# Designing a minibinder for a DUF5615 protein

The target is a bacterial DUF5615 domain-containing protein.

Target sequence: MKLLIDENISPIVTEHLRSLGYDVKSIRECCKGYDDEKVVEIALHEERTIITYDLDFGDLYRNFGVSSIILRLRTRNPAIAVKYLVSYLLIMKEHQIDMKGKLAVVTEGKIRTIG

Starting binder sequence: MSEKEAFKFYLKLFQAVLGEYIRKKIKGEDDFEIVLKLADLFMDIFMKGKDKYSKDEILEIARERFDKFFAQ

In silico complex, binder last:
């Protein structure tokens, strides 16, 4: 699974996901200041799942079919974000569930998925 | 070992044992809450054991506790 980390996600999250062997591209590293449409273009072209705090990606998913994980957590603490992300990503990996065409909204204790 | 290195170590062990139990005991995305409970349980095990036990001992403790969790 290939990931694209939105600019509003801490670089600590990127570092930890990479240490676990995920293929991660970071907007902070390549593409600071890109608007959401440019981020979507990268994600579609490279077949990456966007990870973001930004709820506007729900509309971008509906408009462009971009695969996204939206974090709706009460804290932006990187360790908590990593815990939730890794927990979800492991379910997808171990059950071979494809993120293509999926929108997942991750909250404390629940995931809501479309697609 | 620095806190950053300790957290990387935690995550590798966490992914290993949690992946095993997700494969064995979890049906899919609908069981996310169960997976989060296992994640919290492992954090507790790791934090209590990281200065007392080896990597392999922590993993064995975690497997015993996870087996007990699913036996109920």
């Amino acid at each position: 699974m290939k990931l694209l980390i939105d600019e509003n996600i801490s670089p600590i999250v990127t570092e930890h996901l990479r240490s676990l062997g995920y293929d991660v591209k970071s907007i902070r590293e390549c593409c600071k200041g890109y608007d959401d449409e440019k981020v979507v273009e990268i994600a579609l072209h490279e077949e990456r799942t966007i990870i973001t705090y930004d709820l506007d990606f729900g509309d971008l998913y509906r408009n462009f079919g971009v695969s996204s994980i939206i974090l709706r957590l009460r804290t932006r603490n990187p360790a908590i974000a990593v815990k939730y992300l890794v927990s979800y990503l492991l379910i997808m990996k171990e059950h071979q569930i494809d993120m293509k065409g999926k929108l997942a909204v991750v909250t404390e204790g629940k995931i809501r998925t479309i697609g | 070992m620095s806190e950053k290195e300790a957290f990387k170590f935690y995550l590798k062990l966490f992914q290993a044992v949690l992946g095993e139990y997700i494969r064995k005991k979890i049906k899919g995305e609908d069981d996310f809450e169960i997976v989060l409970k296992l994640a919290d349980l492992f954090m507790d095990i790791f934090m209590k054991g990281k200065d007392k036990y080896s990597k392999d001992e922590i993993l064995e403790i975690a497997r015993e506790r996870f087996d007990k969790f699913f036996a109920q």

All the structures and binding effects described here are computed, not measured.

## The loop and the two helices it joins

The first step is G28I, in the loop between the binder's first and second helices. The glycine only grazes the target's I91 and H95. Predicted affinity falls sharply. The isoleucine does no more than brush H95, and the binder's I22 loses its backbone hydrogen bond to that residue. Glycine can adopt backbone angles that a branched residue cannot, and this turn may need them.

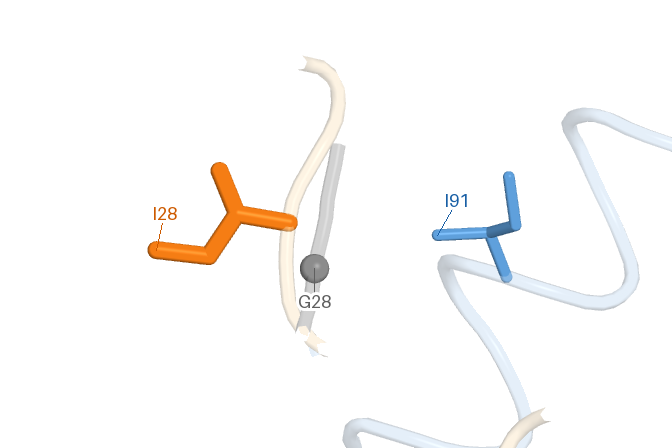
G28I beside the target's I91, with the old side chain in gray, the new one in orange and target residues in blue. The close-ups each come from a single predicted structure, whose polar contacts are dashed; a bond that most other predictions lack is treated as absent in the text.

Step 2 combines F7Y, I22F and L36M. In the binder's first helix, F7 rests against the target's H16 and A79, while I22 meets L90, I91 and E94 and hydrogen-bonds to H95 through the backbone. L36, in the second helix, touches the target's Y84 and G109. The combination is predicted to destabilize the complex severely. No reliable binding arrangement emerges, and the blame cannot be assigned to any one mutation.

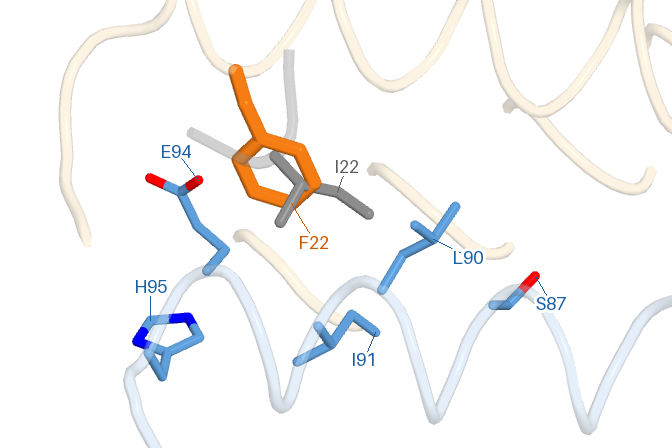
I22F with the target's S87, L90, I91, E94 and H95.

Step 3 makes F7Y, K8Y and F32W. The binder's F7 lies against the target's H16 and A79, and K8 touches H16 and forms a salt bridge with E15. F32, in the second helix, sits in a pocket lined by the target's Y84, S87, Y88, I91, V106, K110 and I111. Predicted affinity rises, and this becomes the working design.

W32 keeps those pocket contacts and adds a hydrogen bond to the backbone of the target's T107. Y7 gains one to the backbone of A79, and Y8 replaces the salt bridge to E15 with a hydrogen bond. Aromatic rings bearing a polar group can cover surface and bond to it at once, which may explain the gain, though the credit is shared.

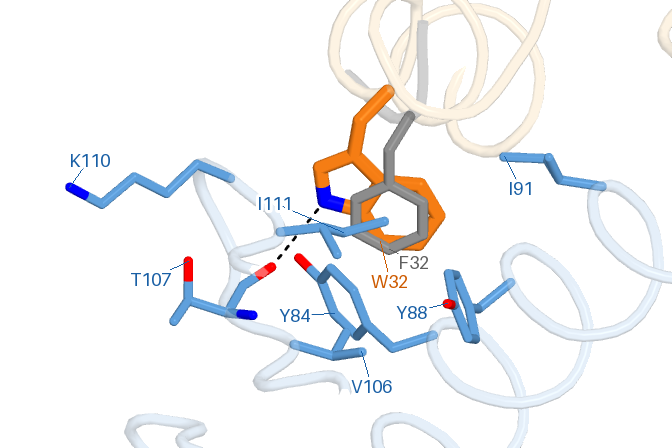
F32W among the target's Y84, Y88, I91, V106, T107, K110 and I111.

## Around the pocket

Step 4 is V35T, at a valine in the binder's second helix that leans on the target's I91. Predicted affinity falls steeply, and the complex can no longer be modelled with confidence. Threonine has nearly the shape of valine but swaps a methyl for a hydroxyl, which is probably costly to bury beside a hydrocarbon side chain.

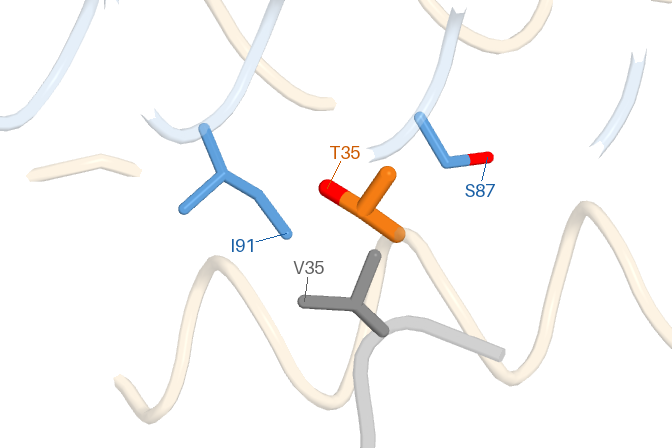
V35T near the target's S87 and I91.

L11F, Q15E and W32L come together in step 5. The binder's L11 touches the target's H16 and V82, Q15 lies against L20 and L90, and W32 fills the pocket. A strong destabilization of the complex is predicted. F11 now reaches the target's L20, V82, K83 and V86, and E15 pairs with its K93. L32, however, loses the target's Y84, V106 and K110, along with the bond to T107. An underfilled pocket is a plausible cause, although W32L is not tested alone.

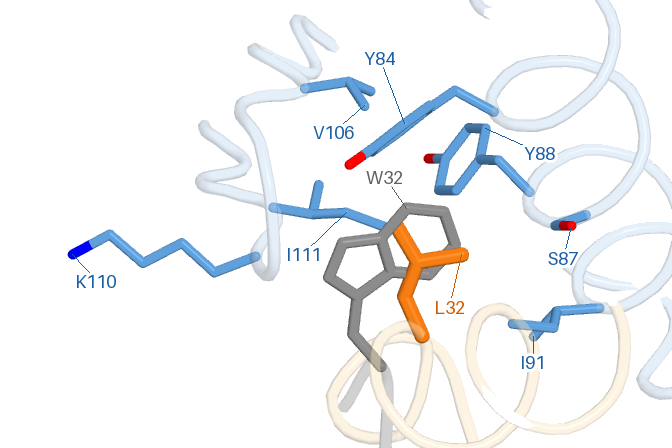
W32L in the pocket formed by the target's Y84, S87, Y88, I91, V106, K110 and I111.

Step 6, E33I, changes a glutamate in the binder's second helix that just skims the target's G109. Predicted affinity falls a long way. The isoleucine makes equally little contact, and the binder's E29 loses a salt bridge to the target's K102. The contacts hardly account for so large a drop, but a greasy side chain may be ill suited to a spot with little to bury it against.

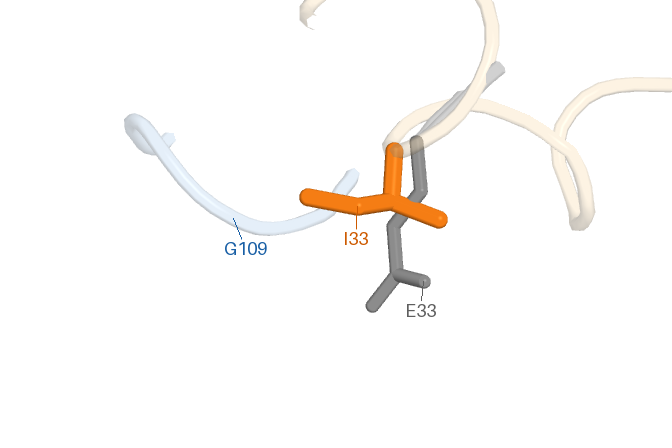
E33I next to the target's G109.

## The middle of the first helix and its neighbor

Step 7 takes Q15E by itself, at the binder glutamine lying across the target's L20 and L90. Predicted affinity is essentially unchanged, and the glutamine stays. Glutamate keeps both contacts, probably because it has the same length and the same nonpolar stem. This points to L11F, W32L or the combination as the problem in step 5.

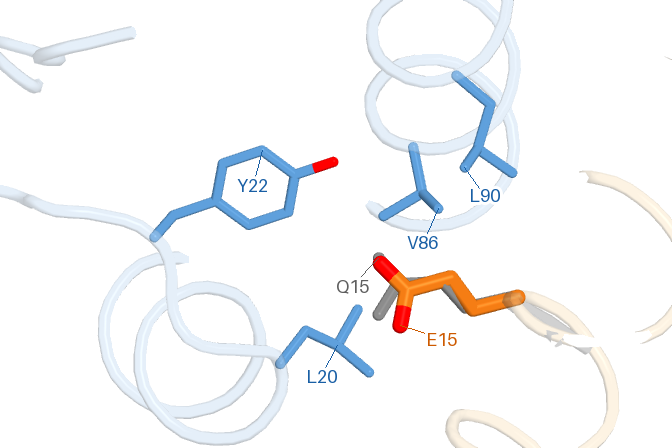
Q15E among the target's L20, Y22, V86 and L90.

Step 8 brings Q15N, I26L and V35F. The binder's Q15 contacts the target's L20 and L90, the loop residue I26 has a backbone hydrogen bond with H95, and V35 meets I91. These mutations are predicted to destabilize the complex greatly, and its geometry becomes uncertain. Asparagine may be too short and phenylalanine too bulky, but their effects cannot be separated from each other or from I26L.

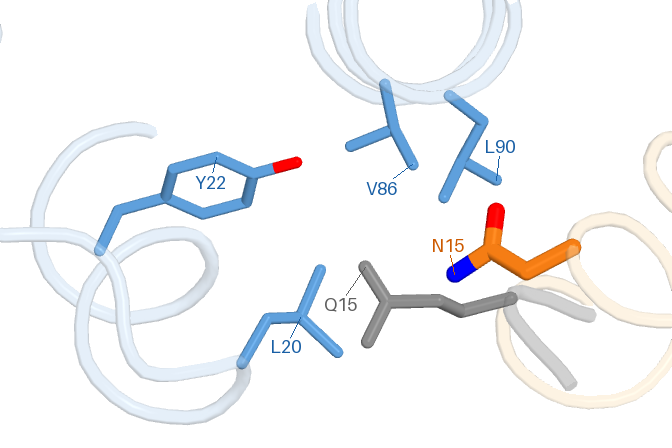
Q15N with the target's L20, Y22, V86 and L90.

In step 9, L36F replaces the binder leucine that now touches the target's Y84 and E108. The fall in predicted affinity is large, and the model finds no convincing placement for the binder. Position 36 lies one helical turn from W32, and there may be no room for another rigid ring at the pocket's rim.

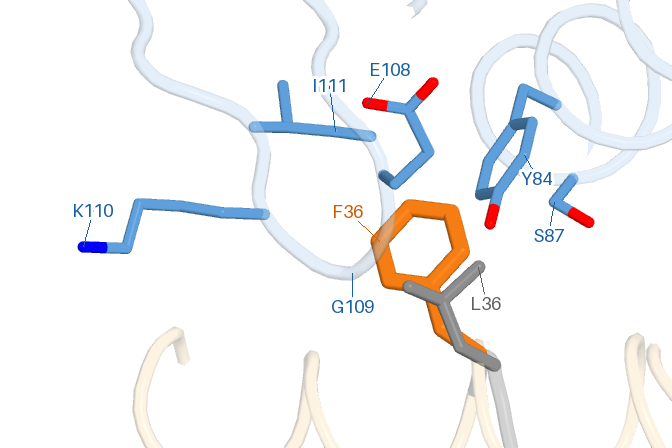
L36F near the target's Y84, S87, E108, G109, K110 and I111.

Step 10 joins K12Q, Q15G and L36M. The binder's K12 lightly touches the target's S19 and L20, Q15 covers L20 and L90, and L36 sits against Y84 and E108. Predicted affinity again falls heavily, with no trustworthy structure to inspect. Glycine removes a contacting side chain and tends to loosen helices, making Q15G a suspect. L36M also appeared in step 2, but neither step isolates it.

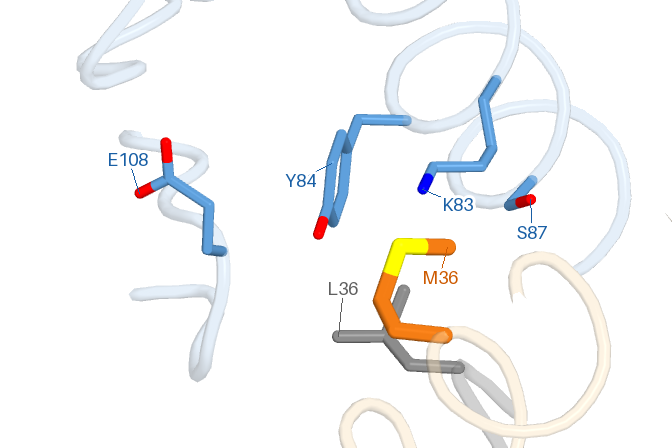
L36M beside the target's K83, Y84, S87 and E108.

Step 11 introduces L18P, I22W and I26V. The binder's L18 lies on the target's S87 and L90, I22 nestles against L90, I91 and E94, and both I22 and I26 make backbone hydrogen bonds with H95. The set is predicted to destabilize the complex badly, leaving the binding mode unresolved. Proline interrupts a helix's hydrogen bonding and tryptophan is much larger than isoleucine, so either could be responsible.

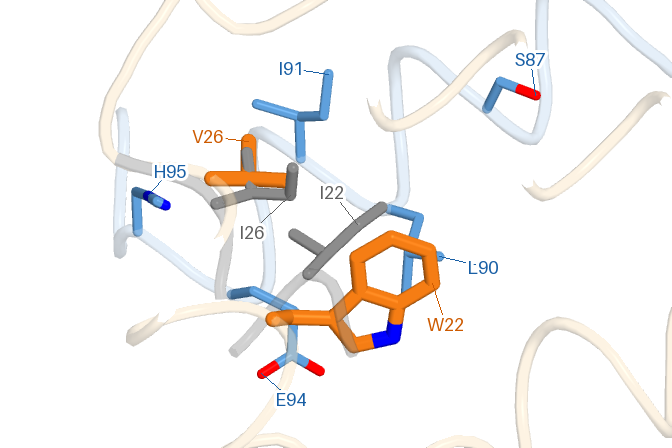
I22W and I26V with the target's S87, L90, I91, E94 and H95.

## The pocket's rim and the flanks of the helices

Step 12 is L36I, changing the binder leucine beside the target's Y84 and E108 to its isomer. This mutation is predicted to stabilize the complex, and it joins the working design. I36 keeps the Y84 contact and lets go of E108, while the binder's W32 gains a contact with the target's G109. The binder's E29 loses its salt bridge to K102, so that pair appears dispensable. Isoleucine carries its bulk closer to the backbone and may let the tryptophan settle better, which would also fit the result with phenylalanine.

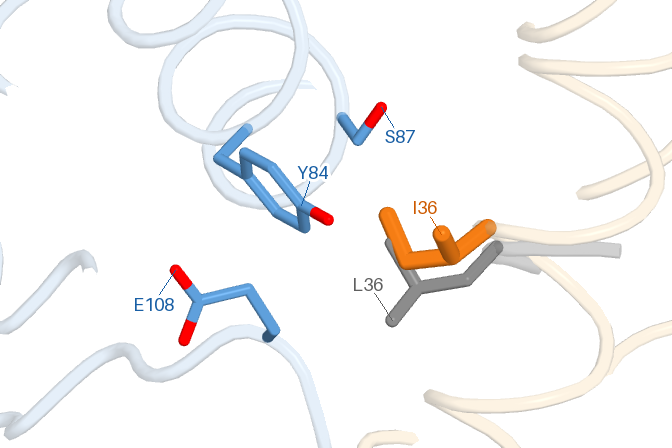
L36I near the target's Y84, S87 and E108.

Step 13 tries Q15K, V17I and D40N. In this working design, the binder's Q15 touches the target's L20 and L90 and hydrogen-bonds to Y22 and the L20 backbone. V17 has no lasting target contact, and D40 forms a salt bridge with the target's K83. Predicted affinity falls drastically, and the binder's placement is unreliable. Removing the charge opposite K83 and putting a lysine near the leucines could both hurt, but neither is tested separately.

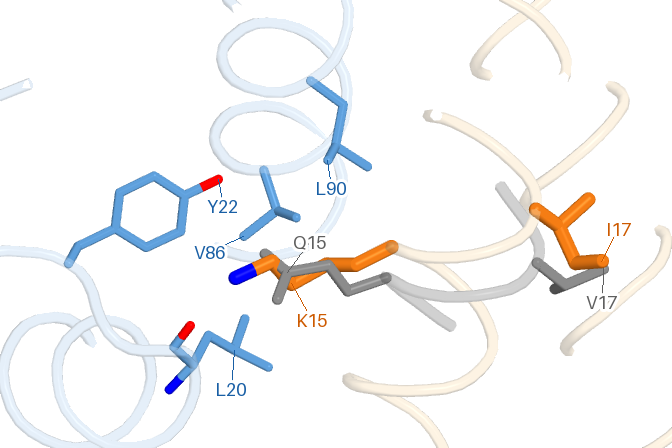
Q15K and V17I, overlaid on the earlier design's pose, with the target's L20, Y22, V86 and L90.

Step 14 is I34K, at a position in the binder's second helix with no persistent contact with the target. It is predicted to destabilize the complex substantially. The lysine stays clear of the target too, and no other contacts change, so the interface offers no explanation.

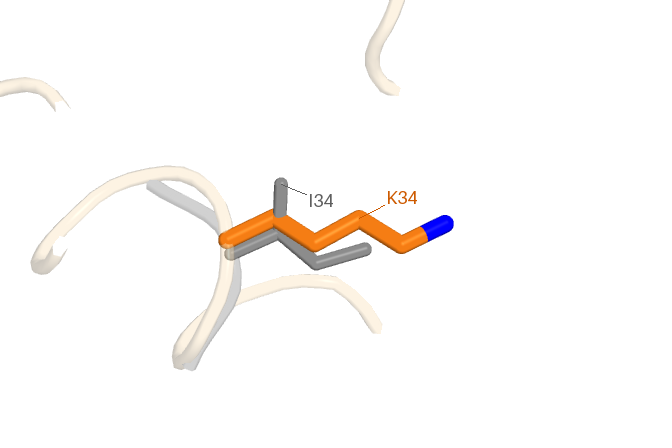
I34K, with no target residue close enough to be drawn.

## The edges of the interface

Step 15, K4E, reverses a charge near the start of the binder's first helix, where K4 forms a salt bridge with the target's E15. Predicted affinity holds about level, and K4 is kept. The new glutamate sits near a like charge, and the binder's R23 also loses its salt bridge to the target's E94. Both pairs probably contribute little, as is common where water screens the charges.

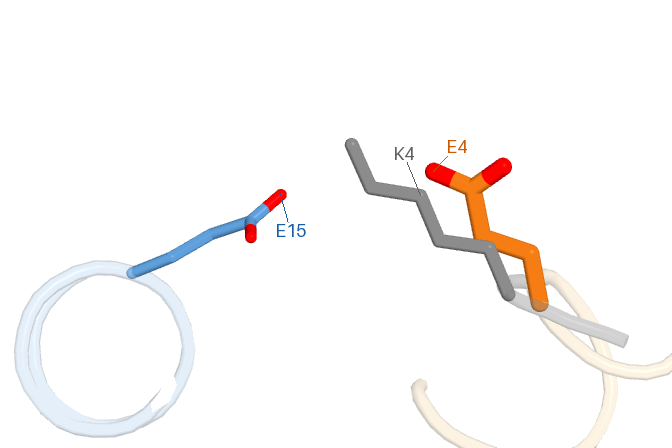
K4E opposite the target's E15.

Step 16 makes I26S in the binder's loop, where the isoleucine has a backbone hydrogen bond with the target's H95. Predicted affinity falls. Serine preserves that bond, though the binder's Q15 loses its bond to the backbone of the target's L20. The isoleucine side chain may help shape the loop, an indirect role that a small polar residue would fill less well.

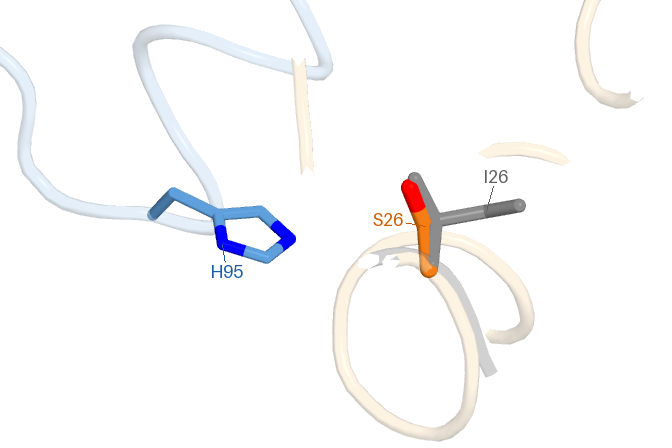
I26S beside the target's H95.

E33K, in step 17, revisits the binder glutamate that skims the target's G109. The complex is predicted to be about as stable as before, so the mutation is not carried forward. Lysine makes fuller contact with G109 to no clear benefit. Taken with E33I, this suggests the position suits a long, polar, helix-friendly side chain of either charge.

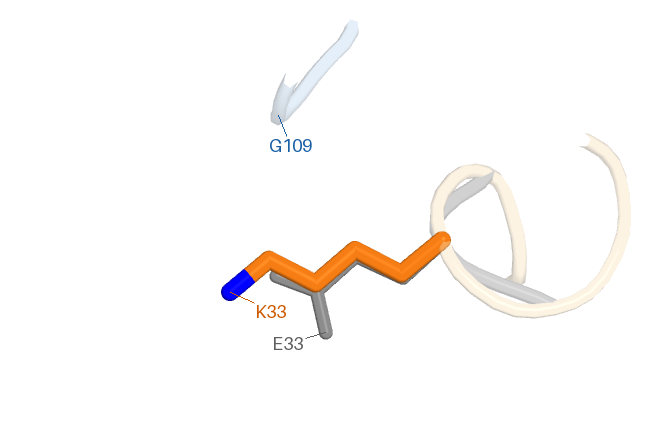
E33K next to the target's G109.

Step 18 is I22V, trimming the binder residue that meets the target's L90, I91 and E94. Predicted affinity scarcely moves, and I22 remains. Valine gives up L90 but keeps I91, E94 and the backbone bond to H95. The binder's L18 and Q15 also contact L90, which may be why the loss costs so little.

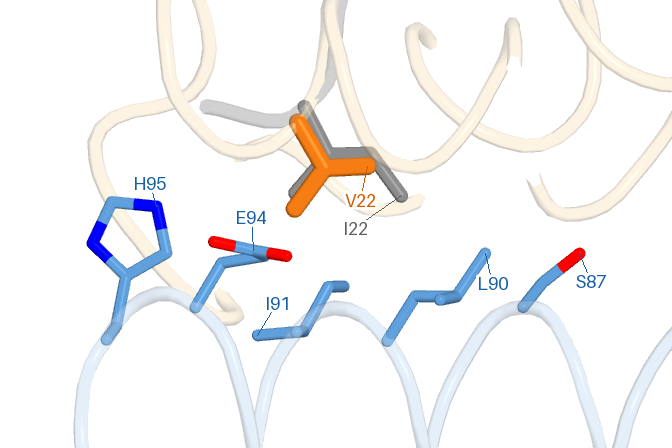
I22V among the target's S87, L90, I91, E94 and H95.

Step 19 combines K12R, F14M and I34K. The binder's K12 hydrogen-bonds to the backbone of the target's S19, F14 rests on V86, and I34 is away from the target. There is no appreciable change in predicted affinity, and the working design stands. R12 only brushes S19 and L20, M14 keeps the V86 contact, and K34 still has no partner on the target. The contacts do not reveal why I34K is tolerated here yet costly alone, so its effect may depend on context or reflect uncertainty in the predictions.

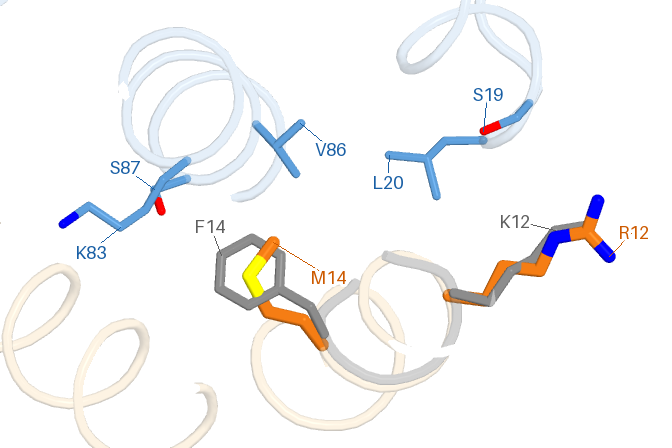
F14M and K12R with the target's S19, L20, K83, V86 and S87.

## The whole interface

The best design is the one from step 12, carrying F7Y, K8Y, F32W and L36I. Its predicted affinity is far higher than that of the starting binder, and its interface is modelled with confidence.

Final binder sequence: MSEKEAYYFYLKLFQAVLGEYIRKKIKGEDDWEIVIKLADLFMDIFMKGKDKYSKDEILEIARERFDKFFAQ

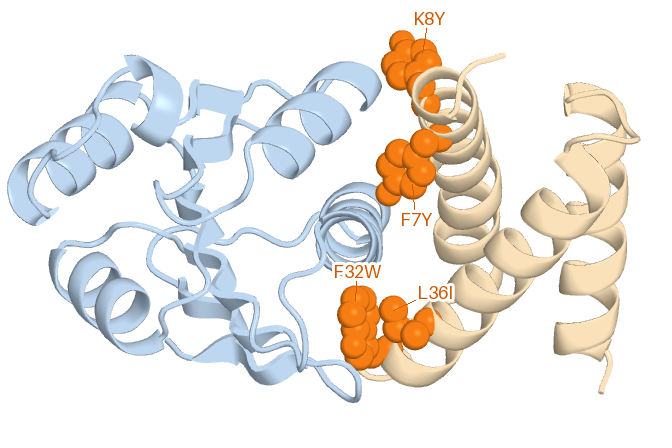
The final complex, with the target in pale blue, the binder in pale orange and the side chains that differ from the start as orange spheres.

The predictions favor a large aromatic at binder position 32, filling the pocket formed by the target's Y84, Y88, I91, V106 and I111. Tryptophan also bonds to the T107 backbone. Beside it, they favor compact hydrophobic residues: valine at 35 against the target's I91 and isoleucine at 36 against Y84. Threonine at 35 and phenylalanine at 36 are both best avoided.

Along the first helix, the favored design lays L11, F14, L18 and I22 over a largely nonpolar strip including the target's L20, V86, L90 and I91. Binder position 15 accepts glutamine or glutamate, and 22 accepts isoleucine or valine, while rings at 22 appear only in combinations that fare poorly. The tyrosines at 7 and 8 arrived with W32 and do not keep their hydrogen bonds in the final model, so their own value is less certain.

At the edges, the predictions tolerate either charge at binder positions 4 and 33, but disfavor isoleucine at 33. The salt bridge from D40 to the target's K83 is retained, though never tested alone. Finally, they favor keeping the binder's G28 and I26 and treating I34 with caution, even though these side chains make little contact with the target.